# Antibody mutations against a Cro/C1-type HTH DNA-binding domain protein

Target, a Cro/C1-type HTH DNA-binding domain protein: MYHVDVNKLNGKIAERNTTKEALADAIGINRSTFYRRLKTSTLTIRDIHGICKELSLTANEAVEIFLAA

Starting antibody Fv, with heavy (HC) and light (LC) chains each numbered sequentially: VH: EVQLQQSGAELVKPGASVKISCKASGYTFTSHDMNWVKQSRGKSLEWIGYIYPKRDSTNYNQRFKGKATLTVDKSSSTAYIQLNSLTSEDSAVYYCARQKDDEVDALDYWGQGTSVTVSS VL: DIVMTQTTSSLSASLGDRVTISCRASQDIGDDLNWYQQKPDGTVKLLLYYATNLQSGVPSRFSGSGSGTDYSLTISNLEPEDIATYYCQQSDLNPWTFGGGTKLEIK

The predicted pose of the binder on its target:
Amino acid sequence: MYHVDVNKLNGKIAERNTTKEALADAIGINRSTFYRRLKTSTLTIRDIHGICKELSLTANEAVEIFLAA
Amino acid sequence: EVQLQQSGAELVKPGASVKISCKASGYTFTSHDMNWVKQSRGKSLEWIGYIYPKRDSTNYNQRFKGKATLTVDKSSSTAYIQLNSLTSEDSAVYYCARQKDDEVDALDYWGQGTSVTVSS
Amino acid sequence: DIVMTQTTSSLSASLGDRVTISCRASQDIGDDLNWYQQKPDGTVKLLLYYATNLQSGVPSRFSGSGSGTDYSLTISNLEPEDIATYYCQQSDLNPWTFGGGTKLEIK
């Protein structure tokens, strides 16, 4: 089953000099909603698209983060 | 025992500002987002936004940006909402409500509500 | 904004009845749905979160069901203290939005 590689995601957030809270706001959800979806691997496709746009992820980076085995 | 005690009812003139307090007790104030909710007569509940006291960070419903300002005083475990440029549309009951935790987006404890009446 | 619709604004039932309150979202909210009880004096309590999870201290006669866009709150064995208005609320997308409320009366 696929899961989110939270360590790689955290690395990209730090690299872009931002925070999970700022990212949650940018994609239109509350901080707690974002944390819960990360923990339970229930990020929506809408969430993932927003994250990829906000962090300027390449396709390869998105696969490594959101489709981790 | 978690308690949220709000300041008393306000009667204010159009164009004025009001500041409502919400004093928290029975939990670690900085560990929970504090939300504010408006209830107008003839309307449902409207979410205004939240403040995270640990970082003073806020998130607002776009409808209330410029109308509402959320702040906290960590030393007194008190959250505040300031409402500016009041009109009759701002007449409502305002609730503070604690978020259950960092991963649950539900409001598990509510204050008693503060009635704001804007009169000419 | 996600619109939450409670089509029944007022509901009358007898003590001991089983009552179901419906809530519909304008789009799939992925079970990000909460239920609140507002007593006549204005007191608000959380009943259920994430559609089906019972909040601590809430009687087990309250239960939630549904998925996607259609959700329900069920009160089995209605008691006098259940006189209140019940609101659903979605937390899937900002701004968080509430249903219009269903006022429960005991006849």

All structures and effects on binding here are a prediction model's estimates, and none has been measured.

## The HC loops beside target S32 and E21

The first candidate carries HC V104N, in CDR-H3, where the valine only grazes target S32. With the starting design as the template (the best design so far), the mutation keeps predicted affinity at baseline. The asparagine is just as marginal to S32, which may be why a polar side chain serves as well as a hydrophobic one. HC E103 gains a backbone hydrogen bond to target R36, to no evident benefit. A tie leaves the template unchanged.

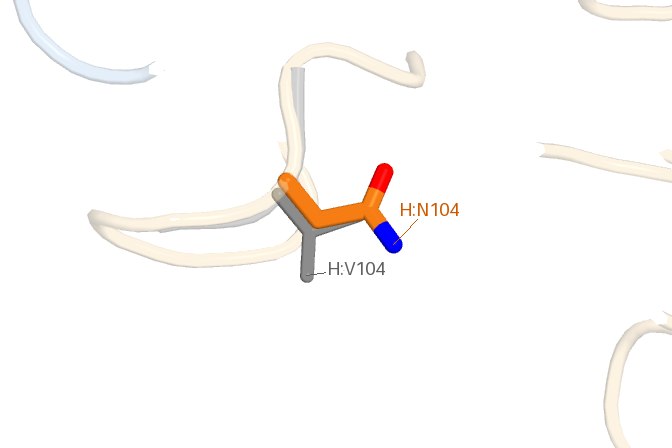
HC V104N, with the old side chain in gray and the new one in orange; target residues, blue in close-ups, are too distant to be drawn here. Here and below, any dashes link polar atoms that lie close in one sampled model; the text counts only contacts that most of the models share.

HC D101E lengthens an acidic side chain in the same loop that also just brushes target S32. Benchmarked against the template, the variant ranks equally for predicted binding. The glutamate still only brushes S32, so the extra reach apparently finds no partner.

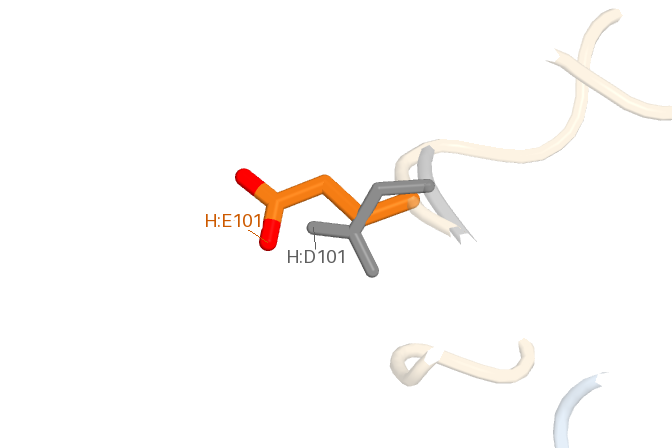
HC D101E, with no target residue near enough to be drawn.

What is modeled next is HC S57T, at a CDR-H2 serine on the fringe of target E21, and it appears to leave binding unaffected. The threonine makes no lasting contact with the target, which suggests that the serine's faint one contributes little in this template.

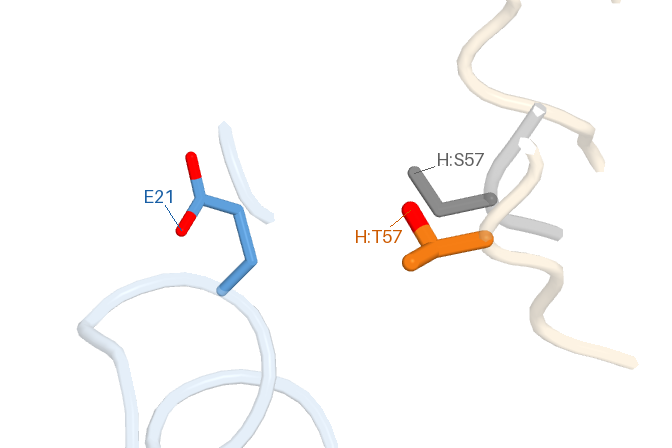
HC S57T with target E21.

## CDR-L3 and the target's G28–N30 loop

LC W96T replaces a tryptophan that rests against target N30. With the template as the baseline, predicted affinity holds level, and the mutation is not kept. The threonine has no stable target contact, HC Y50 stops packing against target N30, and HC E103 stops packing against target Y35 and R36. However, HC Q99 and HC D105 now engage target N30, and HC E103 gains a backbone hydrogen bond to target R36. These CDR-H3 contacts may make up for the missing ring.

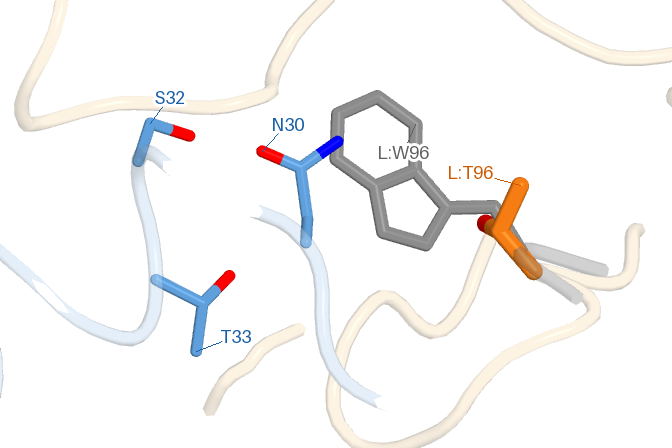
LC W96T with target N30, S32 and T33.

LC N94D puts a charge on a residue that lies against target G28 and I29, shares a backbone-to-backbone hydrogen bond with G28 and hydrogen-bonds to N30. Benchmarked against the template, the variant ranks lower for predicted binding. It yields no reliable bound structure, so its contacts cannot be read. Aspartate lacks the amide's hydrogen-bond donor and is costly to bury, and either could matter against this uncharged stretch of the target.

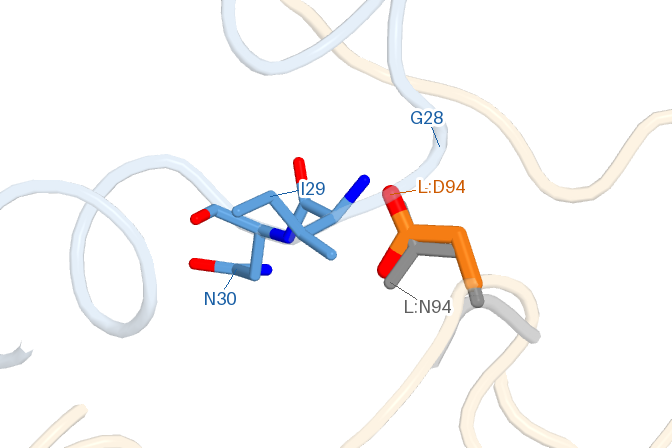
LC N94D with target G28, I29 and N30.

## CDR-H3 and CDR-L2

HC V104N + HC D105P + LC N53T changes both chains at once. HC V104 grazes target S32, HC D105 hydrogen-bonds to target T33 and forms a salt bridge with R36, and LC N53 has no regular contact. Modeled together, the mutations appear to enhance binding greatly, and this candidate becomes the template.

HC P105 gives up the aspartate's polar contacts and packs against target N30 and S32. HC D33, HC Y50 and HC Q99 all gain hydrogen bonds to target N30, while HC E103 loses its packing against target Y35, R36 and K39. HC N104 stays marginal and LC T53 stays out of contact. Proline restricts the backbone and may settle CDR-H3 into a shape that fits around target N30. It is a plausible driver, since HC V104N alone is neutral, but no candidate isolates it and the credit belongs to the set.

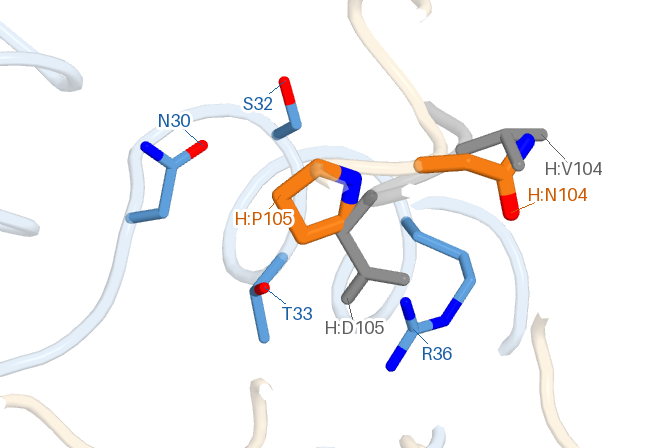
HC V104N + HC D105P with target N30, S32, T33 and R36.

## Around target R31 and G28

The next candidate is HC Y52R + HC K54R + LC N94Y. In the template, HC Y52 lies against target E21 and R31, HC K54 has no stable contact, and LC N94 holds target G28 by packing and a backbone hydrogen bond. With the template as the baseline, the set sharply lowers predicted affinity.

HC R52 forms salt bridges with target E21 and D25 but brings its positive charge close to target R31, and HC R54 stays out of contact. LC Y94 keeps the backbone bond and extends over target I29 and N30, hydrogen-bonding to the latter. HC D33 and HC Y50 lose their hold on target N30, with the tyrosine bonding to target D25 instead. Charge repulsion or the disturbance at N30 could outweigh the new salt bridges, but the mutations' effects cannot be separated.

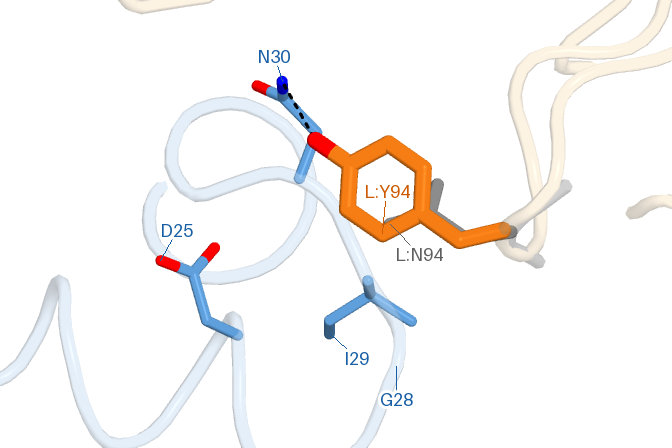
LC N94Y with target D25, G28, I29 and N30.

HC D33Y, in CDR-H1, replaces an aspartate that hydrogen-bonds to target N30 and forms a salt bridge with R31. Benchmarked against the template, the variant ranks lower for predicted binding. The tyrosine lies against target R31 and hydrogen-bonds to E21, and HC Y52 gains a hydrogen bond to target R31. These contacts seem a poor exchange for a carboxylate that serves both N30 and R31.

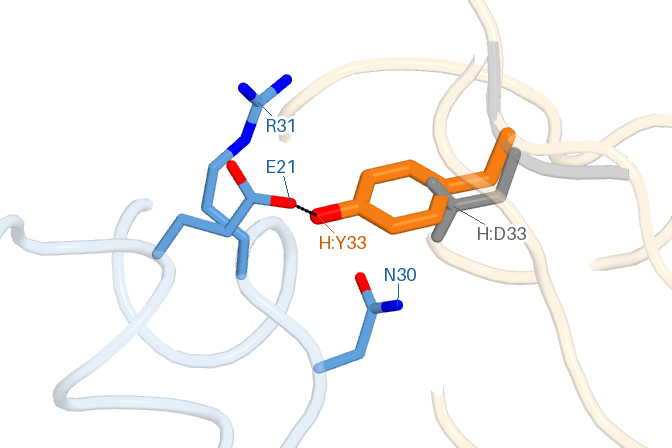
HC D33Y with target E21, N30 and R31.

LC L93D replaces a leucine nestled against target G28 and R46. As modeled, it appears to impair binding severely. The variant cannot be placed on the target with confidence, so any explanation is tentative. An acid near an arginine might look attractive, but this position probably depends on nonpolar packing that a charged, well-hydrated side chain cannot supply.

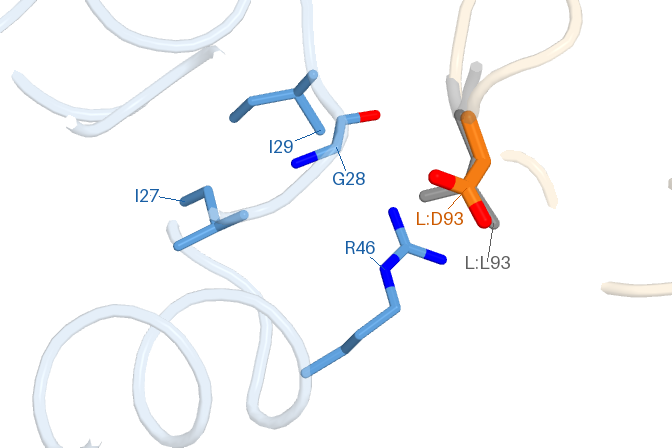
LC L93D laid onto the template's pose, with target I27, G28, I29 and R46.

HC D33T returns to the aspartate that links target N30 and R31. Relative to the template, it lowers predicted affinity by a large margin. No dependable complex emerges. Threonine has neither the aspartate's charge nor the tyrosine's reach for substitute contacts, which may explain why it costs more than HC D33Y.

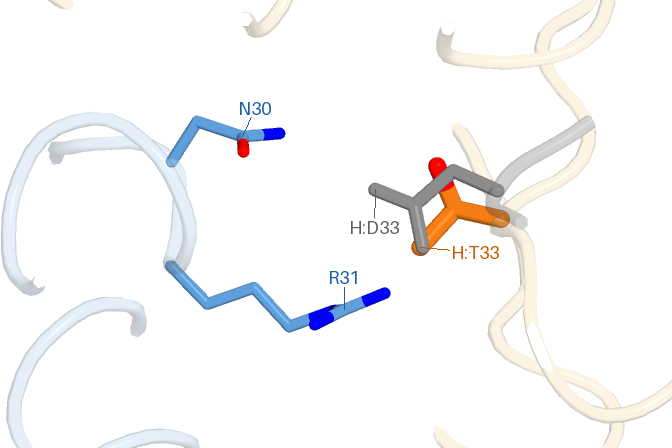
HC D33T with target N30 and R31.

## CDR-L3 at target R37 and R46

LC D92W removes an aspartate that forms salt bridges with target R37 and R46, plus a backbone hydrogen bond to R46. Benchmarked against the template, the variant ranks lower for computed binding. The tryptophan packs against target R37 and T44, and the backbone bond moves to R37. LC Y50, LC S91 and HC E103 pick up contacts with target R36, T33 and K39, respectively, but HC D33 and HC Y50 let go of target N30. The additions apparently fail to repay the lost charge pairing and the looser grip on N30.

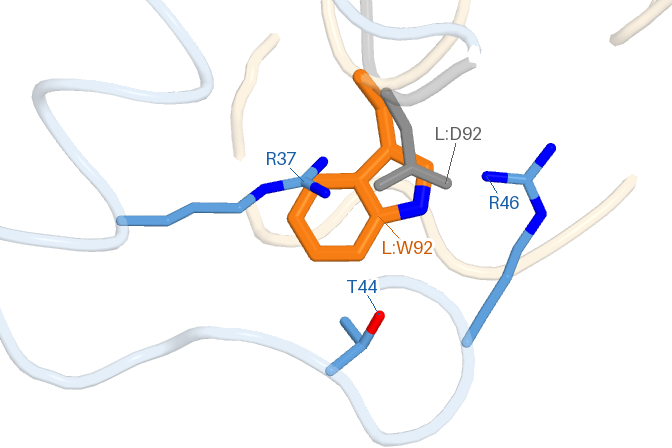
LC D92W with target R37, T44 and R46.

## The aromatic residues beside target N30

HC Y50W enlarges a CDR-H2 tyrosine that both packs against target N30 and hydrogen-bonds to it. In the model, it appears to leave binding unaffected, and the tyrosine stays in the template. The tryptophan only skims target N30, and LC D92 loses its backbone bond to target R46. The tyrosine's hydrogen bond therefore looks dispensable, at least while the other partners of target N30 remain.

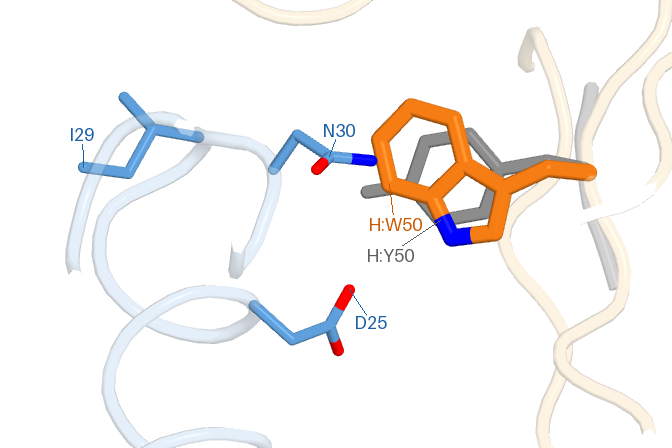
HC Y50W with target D25, I29 and N30.

LC W96L shrinks the tryptophan that rests against target N30. With the template as the baseline, it lowers predicted affinity. The leucine hardly reaches N30, and HC D33 and HC Y50 lose their contacts with it too, although CDR-H3 gains contacts with target S32, Y35 and R36. Since LC W96T is tolerated in the starting design, the ring may matter mainly once it supports the newer hydrogen bonds to target N30. Both the replacement and the template differ between these candidates, so that reading is uncertain.

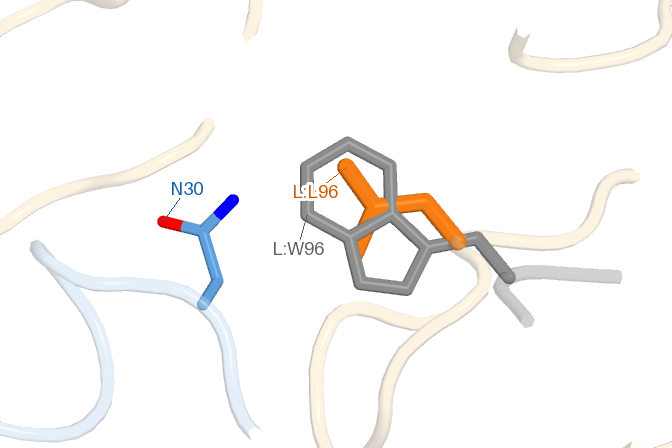
LC W96L with target N30.

## CDR-H1 and CDR-H2 toward target E21

HC D33G + HC Y52T + HC S57N alters neighboring heavy-chain loops. In the template, HC D33 bonds to target N30 and R31, HC Y52 packs against target E21 and R31, and HC S57 hydrogen-bonds to target E21. Benchmarked against the template, the variant ranks far lower for predicted binding. It has no trustworthy bound arrangement. Removing both an acid and a ring from beside target R31 is a likely cause, in line with the other HC D33 mutations, though no single change can be blamed.

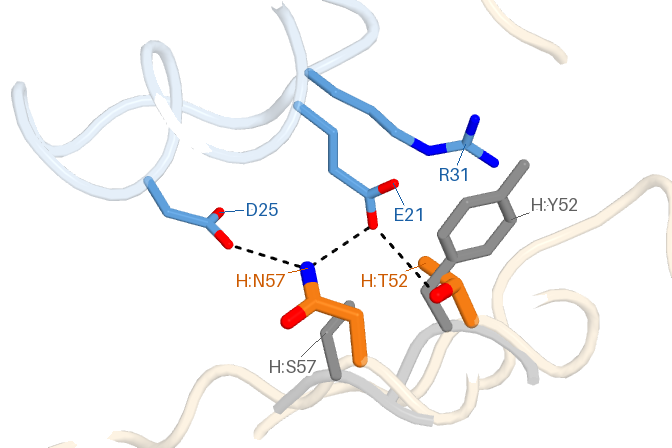
HC Y52T + HC S57N with target E21, D25 and R31.

What is modeled in this case is HC R55Q, which removes an arginine that lies against target E21 and forms a salt bridge with it. Binding appears unaffected, and the mutation is not carried forward. The glutamine makes only glancing contact with target E21, and HC Y52 also stops packing there. This salt bridge seems to add little, perhaps because water competes well for both charges.

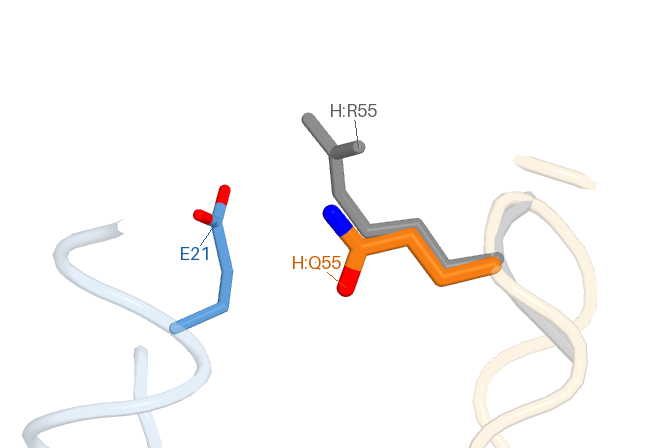
HC R55Q with target E21.

## CDR-L1

LC G30A adds a methyl group at a glycine with no consistent target contact. With the template as the baseline, it raises predicted affinity, and the candidate becomes the template. The alanine lightly touches target R37 and T44. Elsewhere, HC E103 regains packing against target R36, and HC D102 loses its salt bridge with target R31. These contacts do not clearly explain the gain; alanine may help by making the loop less flexible.

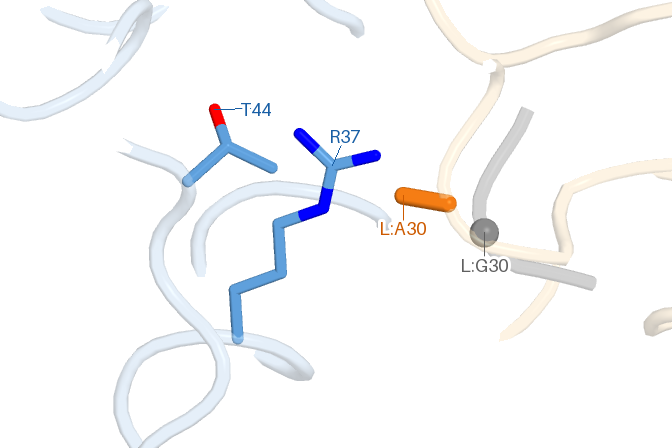
LC G30A with target R37 and T44.

## The whole interface

The best design carries HC V104N + HC D105P + LC G30A + LC N53T. It ranks far above the starting design for predicted binding, and its interface is modeled with confidence.

Final sequence: VH: EVQLQQSGAELVKPGASVKISCKASGYTFTSHDMNWVKQSRGKSLEWIGYIYPKRDSTNYNQRFKGKATLTVDKSSSTAYIQLNSLTSEDSAVYYCARQKDDENPALDYWGQGTSVTVSS VL: DIVMTQTTSSLSASLGDRVTISCRASQDIADDLNWYQQKPDGTVKLLLYYATTLQSGVPSRFSGSGSGTDYSLTISNLEPEDIATYYCQQSDLNPWTFGGGTKLEIK

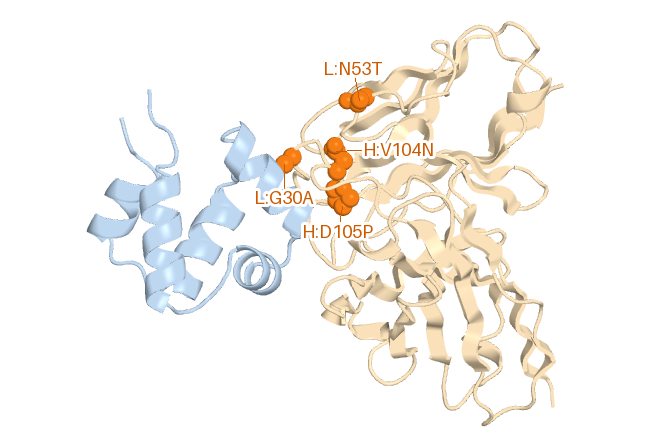
The final complex, with the target in pale blue, the binder in pale orange and the side chains that differ from the start as orange spheres.

The predictions favor a binder that surrounds target N30, with hydrogen bonds from HC D33 and HC Q99 and packing from HC P105 and LC W96. Either tyrosine or tryptophan serves at HC position 50. Beside target G28, they favor a nonpolar leucine at LC position 93 and a neutral asparagine at LC position 94, and disfavor aspartate at both. Both gains involve a residue that restricts a loop's backbone, HC P105 within its set and LC A30 alone, although stiffening is only an inferred cause.

The predictions also favor acids at particular places on the target's basic surface: HC D33 against target R31, and LC D92 against target R37 and R46. LC D32 pairs with target R36 and R37, and HC E103 with target K39, but neither is tested by mutation. The salt bridge from HC R55 to target E21 appears optional. Tyrosine is the safer choice at HC position 52, although its replacements appear only in combinations. The changes to avoid are trading HC D33 or LC D92 for neutral side chains and, more tentatively, placing positive charge beside target R31 or gaining contacts elsewhere at the expense of the network around target N30.